A tryptophan in a helix of DNA damage-inducible protein I lies at the centre of the site covered by this antibody Fv, with acidic residues on one side and a hydrophobic patch on the other. All structures and binding effects described here are computed and would need to be confirmed by experiment.

Target sequence: MRIELVISRTKQLPEGAVPALEKELITRLQNQYENCNLTIRRGSQDDLSIVGAADGDKKRIQSILQETWESADDWFYAY

Starting Fv: VH: QVQLVQSGAEVKKPGASVKVSCKAFGYNSRTGTIHWVRQAPGQGLEWVGWINIVFGYANYAQKFQGRVTMTRDTSISTAYMELSRLRSDDTAVYYCARFRYSLKALDIWGQGTMVTVSS VL: DIQMTQSPSSVSASVGDRVTIACRASESIGNNLNWYQQRPGKAPQLLIYAASNLQSGVPSRFSGSGSGTDFTLTINSLQPEDFATYYCQQKYDSPLTFGGGTKLEIK

Predicted complex (target, then binder):
């Protein structure tokens, strides 16, 4: 299973945001999926690509992402 | 102290759009999530959705899907909610509120923005 | 969606009374239940989180209890500032849903 998250390069992000997100997301994903590879990159627009997953797993992965976004004050601190 | 200050009251006609702002004060870091909740006159609270401030990702109640857009401008610590194709039953006070994940609750609320939709 | 049912919809009480407000979830939500107070003309304020924990600055006369589907907010020895509308809210599943509110009025 491979997951690619693209964050628009026009978005201003706090310093350290992408590495922090990568660490948090891979931890949450690997609690559910042992053979999960995550790639986060900057690109032309926001996008999410999931390869090698059933439809039920795609919904679960989207739920994990939504919880990760919602909980950002718990795992990310900007200065 | 952390405060959320919202934009002023709006009067709109059916079919128009409204964009409400929510500016954060008193916090050096603008991280986490802002929720939007509305209250029609004399009625209860209805959740509209939330936006993550850091990455700009949002989640909307199904009732508003396709009509609501939540954005943010981190340079001015401001979140926005835009509601399109307004109708009379969209008349409400719209609140923004800060979500605290450690509490799983909305601990700081804006003062509210009255949006009146009348024909 | 998880429906939240509050009862009563209103209650009249006097200063010094004890009041209990009920909230029922349509399915088990564990302790993922918050209470908010809304004074007339004001924004809601967080009162209780995780069913029973008082938010900072909330007087000890407020207490919350329950888990699963049945929750209560109790106010011991009502004060004049406690006359408000009270909302329960679940944070178990999306969408977040509120109870219909309980208006606490001066008798």

Binder residues are marked HC (heavy chain) or LC (light chain), and unmarked residues belong to the target. Numbering is sequential along each chain. At the start, HC W50, HC F55 and HC Y57 of CDR-H2 surround that tryptophan, W69, while HC R100 and LC K91 form salt bridges with D73 and E70, respectively. Each variant is made from the running best.

The first variant, HC H35G/A58L, changes a histidine with no steady target contact and an alanine that grazes Q66. In this binder, the pair sharply reduces predicted binding. No reliable pose emerges, so contacts cannot explain the loss, though either mutation might disturb the support beneath the loops.

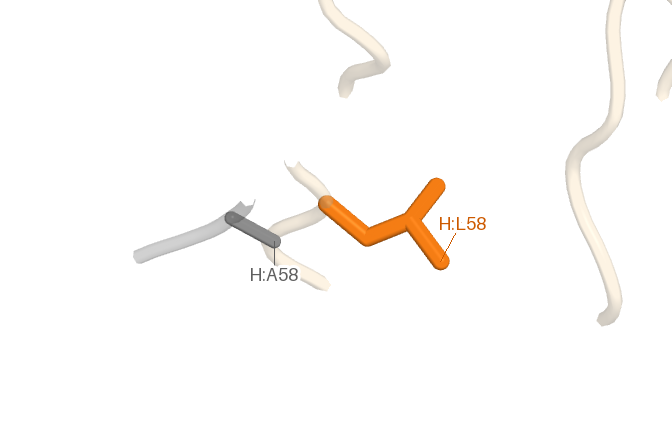
HC A58L, with no target residue near enough to draw; close-ups show old side chains in gray, new ones in orange and target residues in blue. Dashes in these pictures mark polar contacts in a single prediction; the text counts only contacts that most of the models share.

HC R100P replaces the CDR-H3 arginine that pairs with D73. When it is introduced, modelled binding declines steeply, and the complex cannot be placed with confidence. Proline cannot form the salt bridge and may also distort the loop.

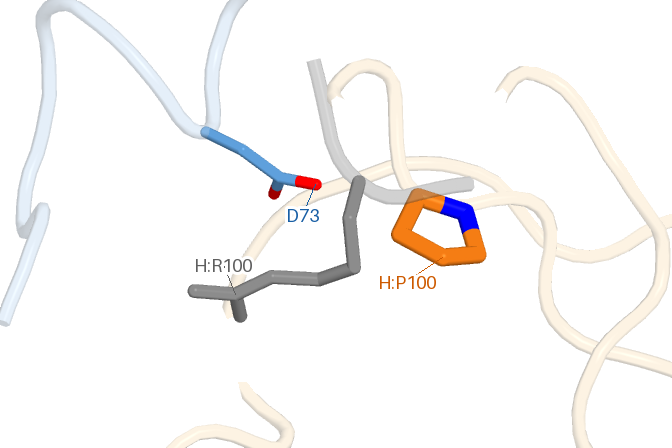
HC R100P with target D73.

HC T33H/A58Q alters a threonine that brushes W69 and E70, and the alanine near Q66. This variant is predicted to engage the target about as strongly as the running best, and is not kept. HC H33 rests against W69 and E70, and HC Q58 skims K11. However, HC W50 loses E70 and HC F55 loses I7 and K11, so gains and losses may cancel.

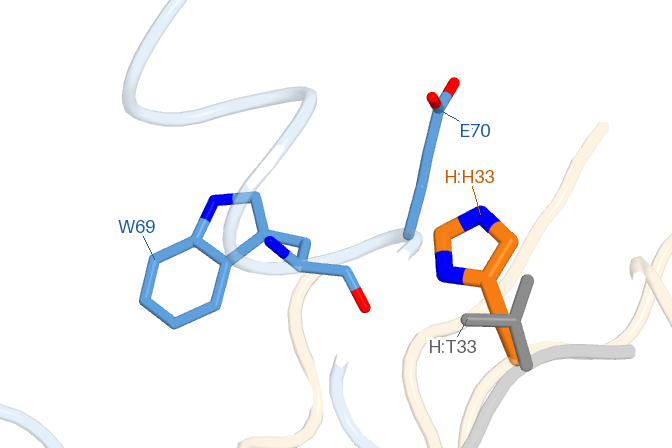
HC T33H with target W69 and E70.

HC Y57R/LC K91R replaces a tyrosine lying against W69 and the lysine paired with E70. Should the binder carry both, its affinity is expected to fall. No dependable pose results. Arginine may suit W69 poorly or meet E70 at a worse angle than lysine, but the two effects cannot be separated.

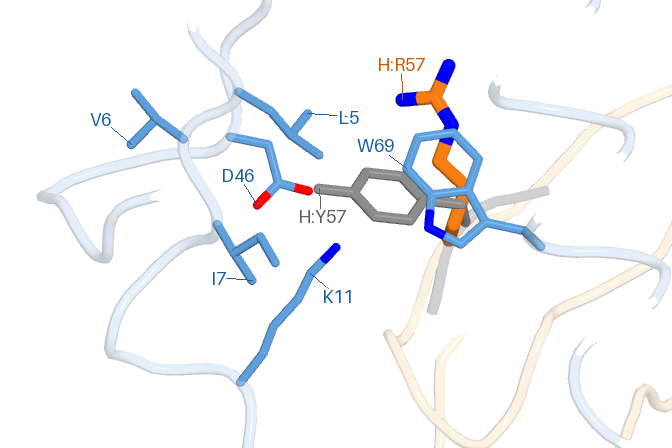
HC Y57R with nearby target residues, including I7, K11 and W69.

HC F55L shrinks the side chain that contacts I7, L13, A17, L21, W69 and W75. The variant is much like the running best in predicted binding and is set aside. The pose shifts, with the leucine meeting P14, W69, A72, W75 and F76. HC H35 gains a hydrogen bond to E70 as HC N52 loses its bond to the W69 backbone, suggesting that the interface can rearrange around a smaller hydrophobic residue.

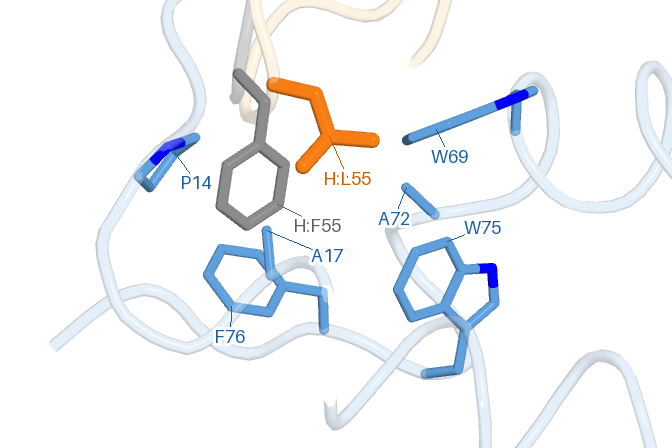
HC F55L, with the old binder laid onto the new pose, beside target P14, A17, W69, A72, W75 and F76.

HC Y27W/F99R changes a tyrosine with no lasting target contact and a phenylalanine that leans on E70. Should these mutations be made, recognition is predicted to deteriorate severely. Without a trustworthy pose the cause is unclear, but placing a positive charge near E70 is evidently not enough.

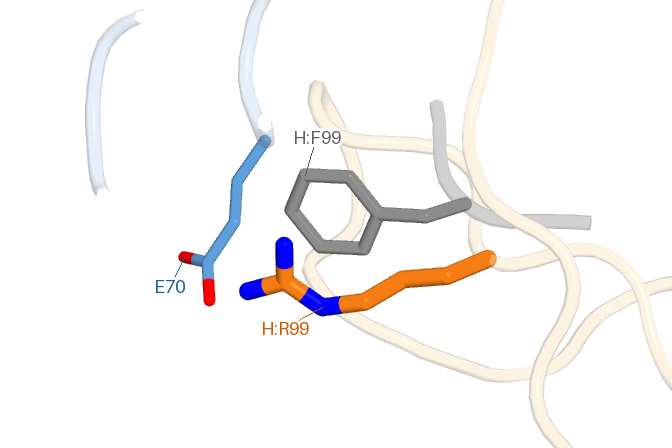
HC F99R with target E70.

HC G32A/S102R alters a CDR-H1 glycine that just reaches D73 and a CDR-H3 serine with no steady contact. In this binder, the pair boosts predicted binding and is carried forward. HC A32 nestles against A72, D73 and Y77, while HC R30 and HC V54 gain Y77 and HC T74 gains P14. Since HC R102 makes no steady contact, the added methyl group is a plausible cause, although long-range attraction between the arginine and the acidic site may also contribute.

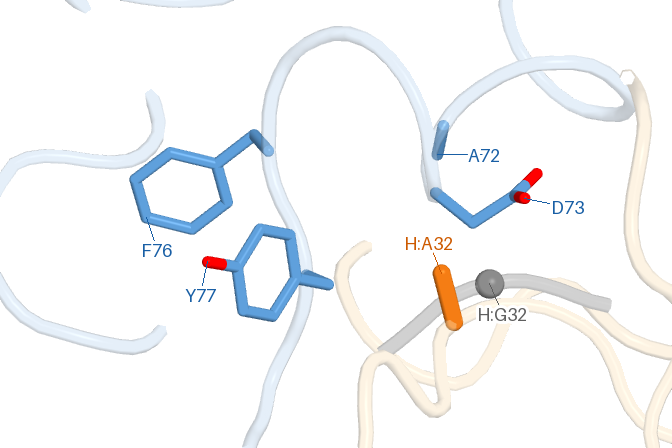
HC G32A with target A72, D73, F76 and Y77.

HC N28G/S29A/T31V changes three CDR-H1 residues in light contact with the stretch from Y77 to Y79. When they are introduced, computed binding holds roughly steady, and the running best stays. HC V31 forms a backbone hydrogen bond with A78, HC A29 grazes Y77 and A78, and HC G28 has no stable contact. These peripheral side chains appear to matter little.

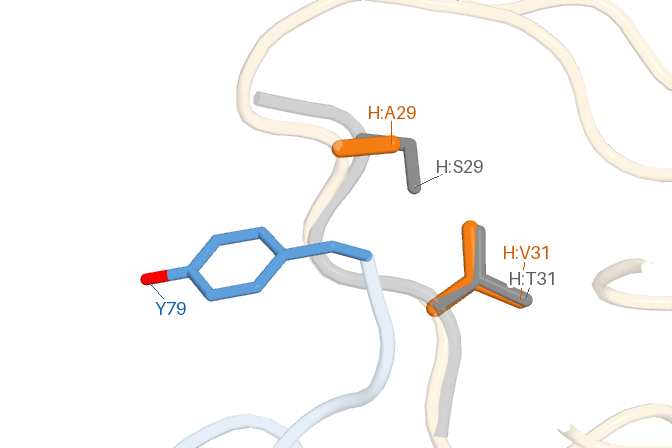
HC S29A/T31V with target Y79.

HC A32V/T33H/R100K replaces the alanine against A72, D73 and Y77, a threonine now hydrogen-bonded to the W69 backbone, and the arginine paired with D73. The variant is predicted to engage the target less strongly than the running best. HC K100 keeps the salt bridge and HC H33 contacts W69 and E70, but HC V32 loses the alanine's contacts. Valine may be too bulky here, though its effect is not isolated.

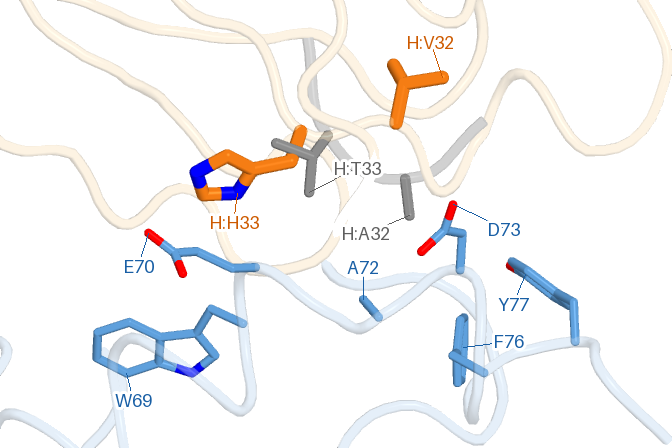
HC A32V/T33H with target W69, E70, A72, D73, F76 and Y77.

HC T33N/W50H/V54F changes the same threonine, the tryptophan against W69 and E70, and a valine touching P14, F76, Y77 and A78. Should the binder carry all three, its affinity is expected to fall a long way. HC N33 and HC H50 both hydrogen-bond to E70, and HC F54 meets P14, A17, A72 and F76, but HC A32 loses A72 and D73. The new polar bonds probably fail to repay the loss of the large indole ring and the disturbed CDR-H1 packing.

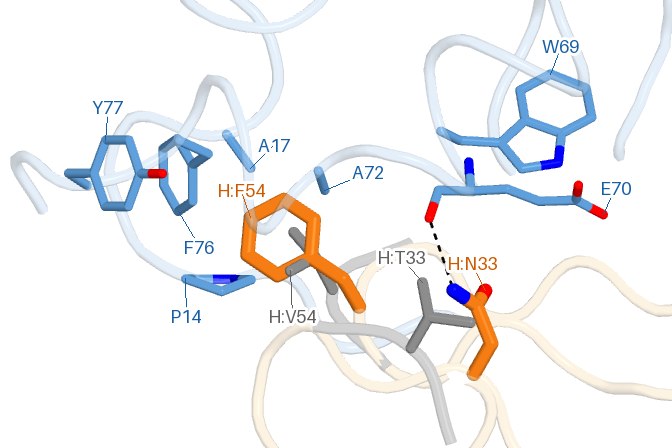
HC T33N/V54F with target residues including P14, W69, E70 and F76.

HC N52D/F55W/LC K91Y alters the asparagine bonded to the W69 backbone, the phenylalanine in the hydrophobic patch, and the lysine paired with E70. This variant is a far weaker predicted binder than the running best and yields no convincing pose. Added negative charge near an acidic helix, an oversized ring and the removal of a salt bridge could each be responsible.

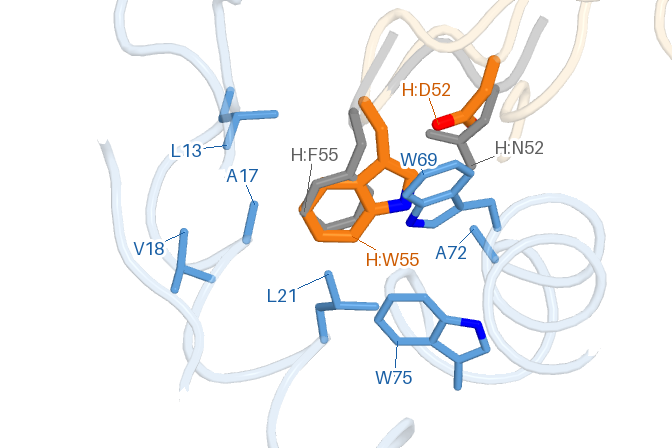
HC N52D/F55W with target residues including A17, L21, W69 and W75.

HC T33P/F99T replaces the threonine bonded to W69 and the phenylalanine beside E70. Should both be made, modelled recognition deteriorates greatly, with no reliable pose to inspect. Proline may strain CDR-H1, and the smaller threonine may leave a gap at the base of CDR-H3.

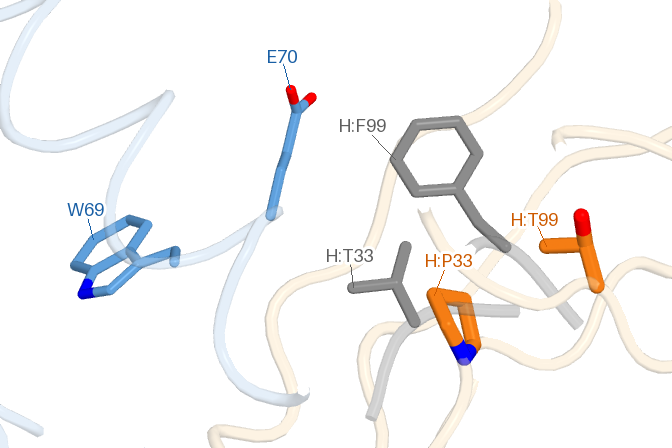
HC T33P/F99T with target W69 and E70.

HC V54I adds one carbon to the valine touching P14, F76, Y77 and A78. In this binder, it boosts predicted binding and is retained. The isoleucine covers P14, F76 and Y77, while new backbone-mediated hydrogen bonds link HC T31 to Y77 and HC T33 to E70. A modestly larger aliphatic group probably fits this nonpolar surface better and helps seat CDR-H1.

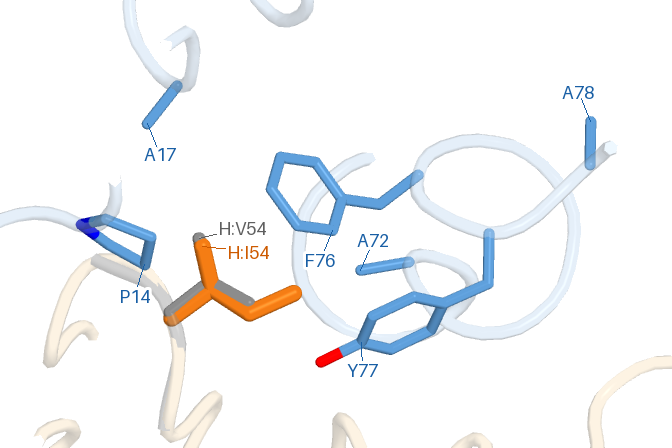
HC V54I with target residues including P14, F76 and Y77.

HC T31V/T33V/Y57V changes those two hydrogen-bonding threonines and the tyrosine against W69. When the three valines are introduced, computed binding improves, giving a new running best. HC V31 keeps the backbone bond to Y77, HC V33 trades its hydrogen bonds for packing against E70, and HC V57 still touches W69. Compact nonpolar side chains seem to suit these positions, but no single mutation can be credited.

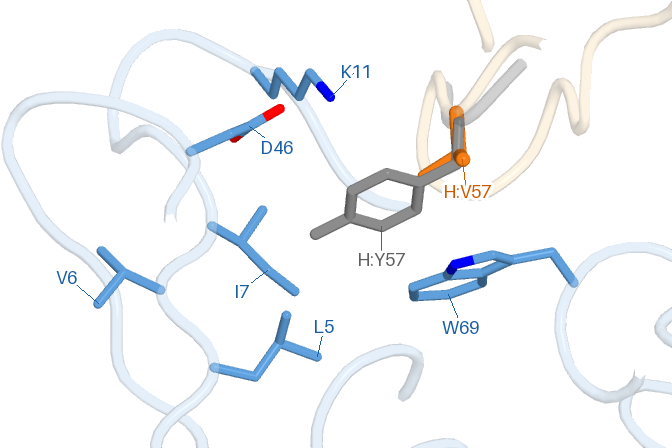
HC Y57V with nearby target residues, including I7, K11 and W69.

HC F99R alone replaces the phenylalanine, which now only brushes E70 and D73. The variant is predicted to engage the target far less strongly than the running best. HC R99 forms a salt bridge with E70, but LC K91 loses its own, and HC V31 loses its bond to Y77. The arginine appears to displace an existing partner. Since the variant with threonine here also fares badly, the ring may have a structural role as well.

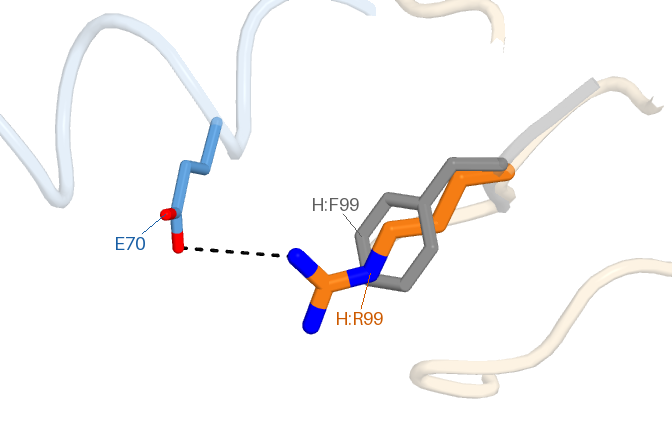
HC F99R with target E70.

The best design overall carries HC T31V/G32A/T33V/V54I/Y57V/S102R. It is predicted to bind far better than the start, and its interface is modelled with confidence.

Final Fv: VH: QVQLVQSGAEVKKPGASVKVSCKAFGYNSRVAVIHWVRQAPGQGLEWVGWINIIFGVANYAQKFQGRVTMTRDTSISTAYMELSRLRSDDTAVYYCARFRYRLKALDIWGQGTMVTVSS VL: DIQMTQSPSSVSASVGDRVTIACRASESIGNNLNWYQQRPGKAPQLLIYAASNLQSGVPSRFSGSGSGTDFTLTINSLQPEDFATYYCQQKYDSPLTFGGGTKLEIK

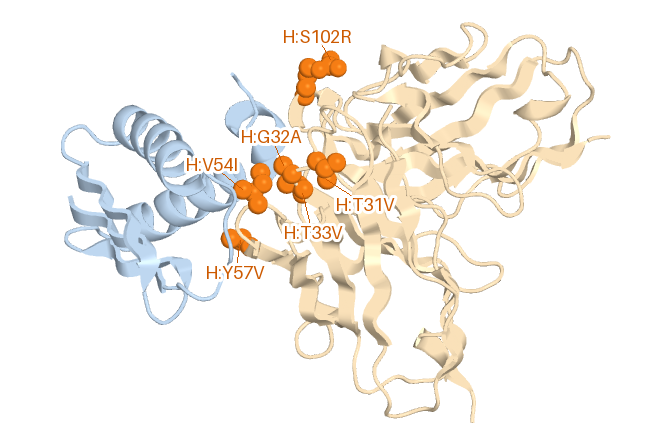
The final complex, with the target in pale blue, the binder in pale orange and side chains that differ from the start as orange spheres.

The predictions favor a binder that covers W69 and the adjoining patch with hydrophobic side chains: tryptophan at HC 50, isoleucine at HC 54, and phenylalanine at HC 55, where leucine does about as well in the starting design. Small nonpolar residues suit the surrounding positions, with alanine at HC 32 and valines at HC 31, HC 33 and HC 57, although these are tested only in combinations. The polar anchors are HC N52 on the W69 backbone, HC R100 and HC Y101 on D73, and LC K91 on E70.

The predictions disfavor proline at HC 100 and a competing positive charge in place of HC F99. Less certainly, because the mutations come in groups, they also argue against proline at HC 33, extra bulk at HC 32, larger rings at HC 54 and HC 55, and replacing HC W50 or LC K91.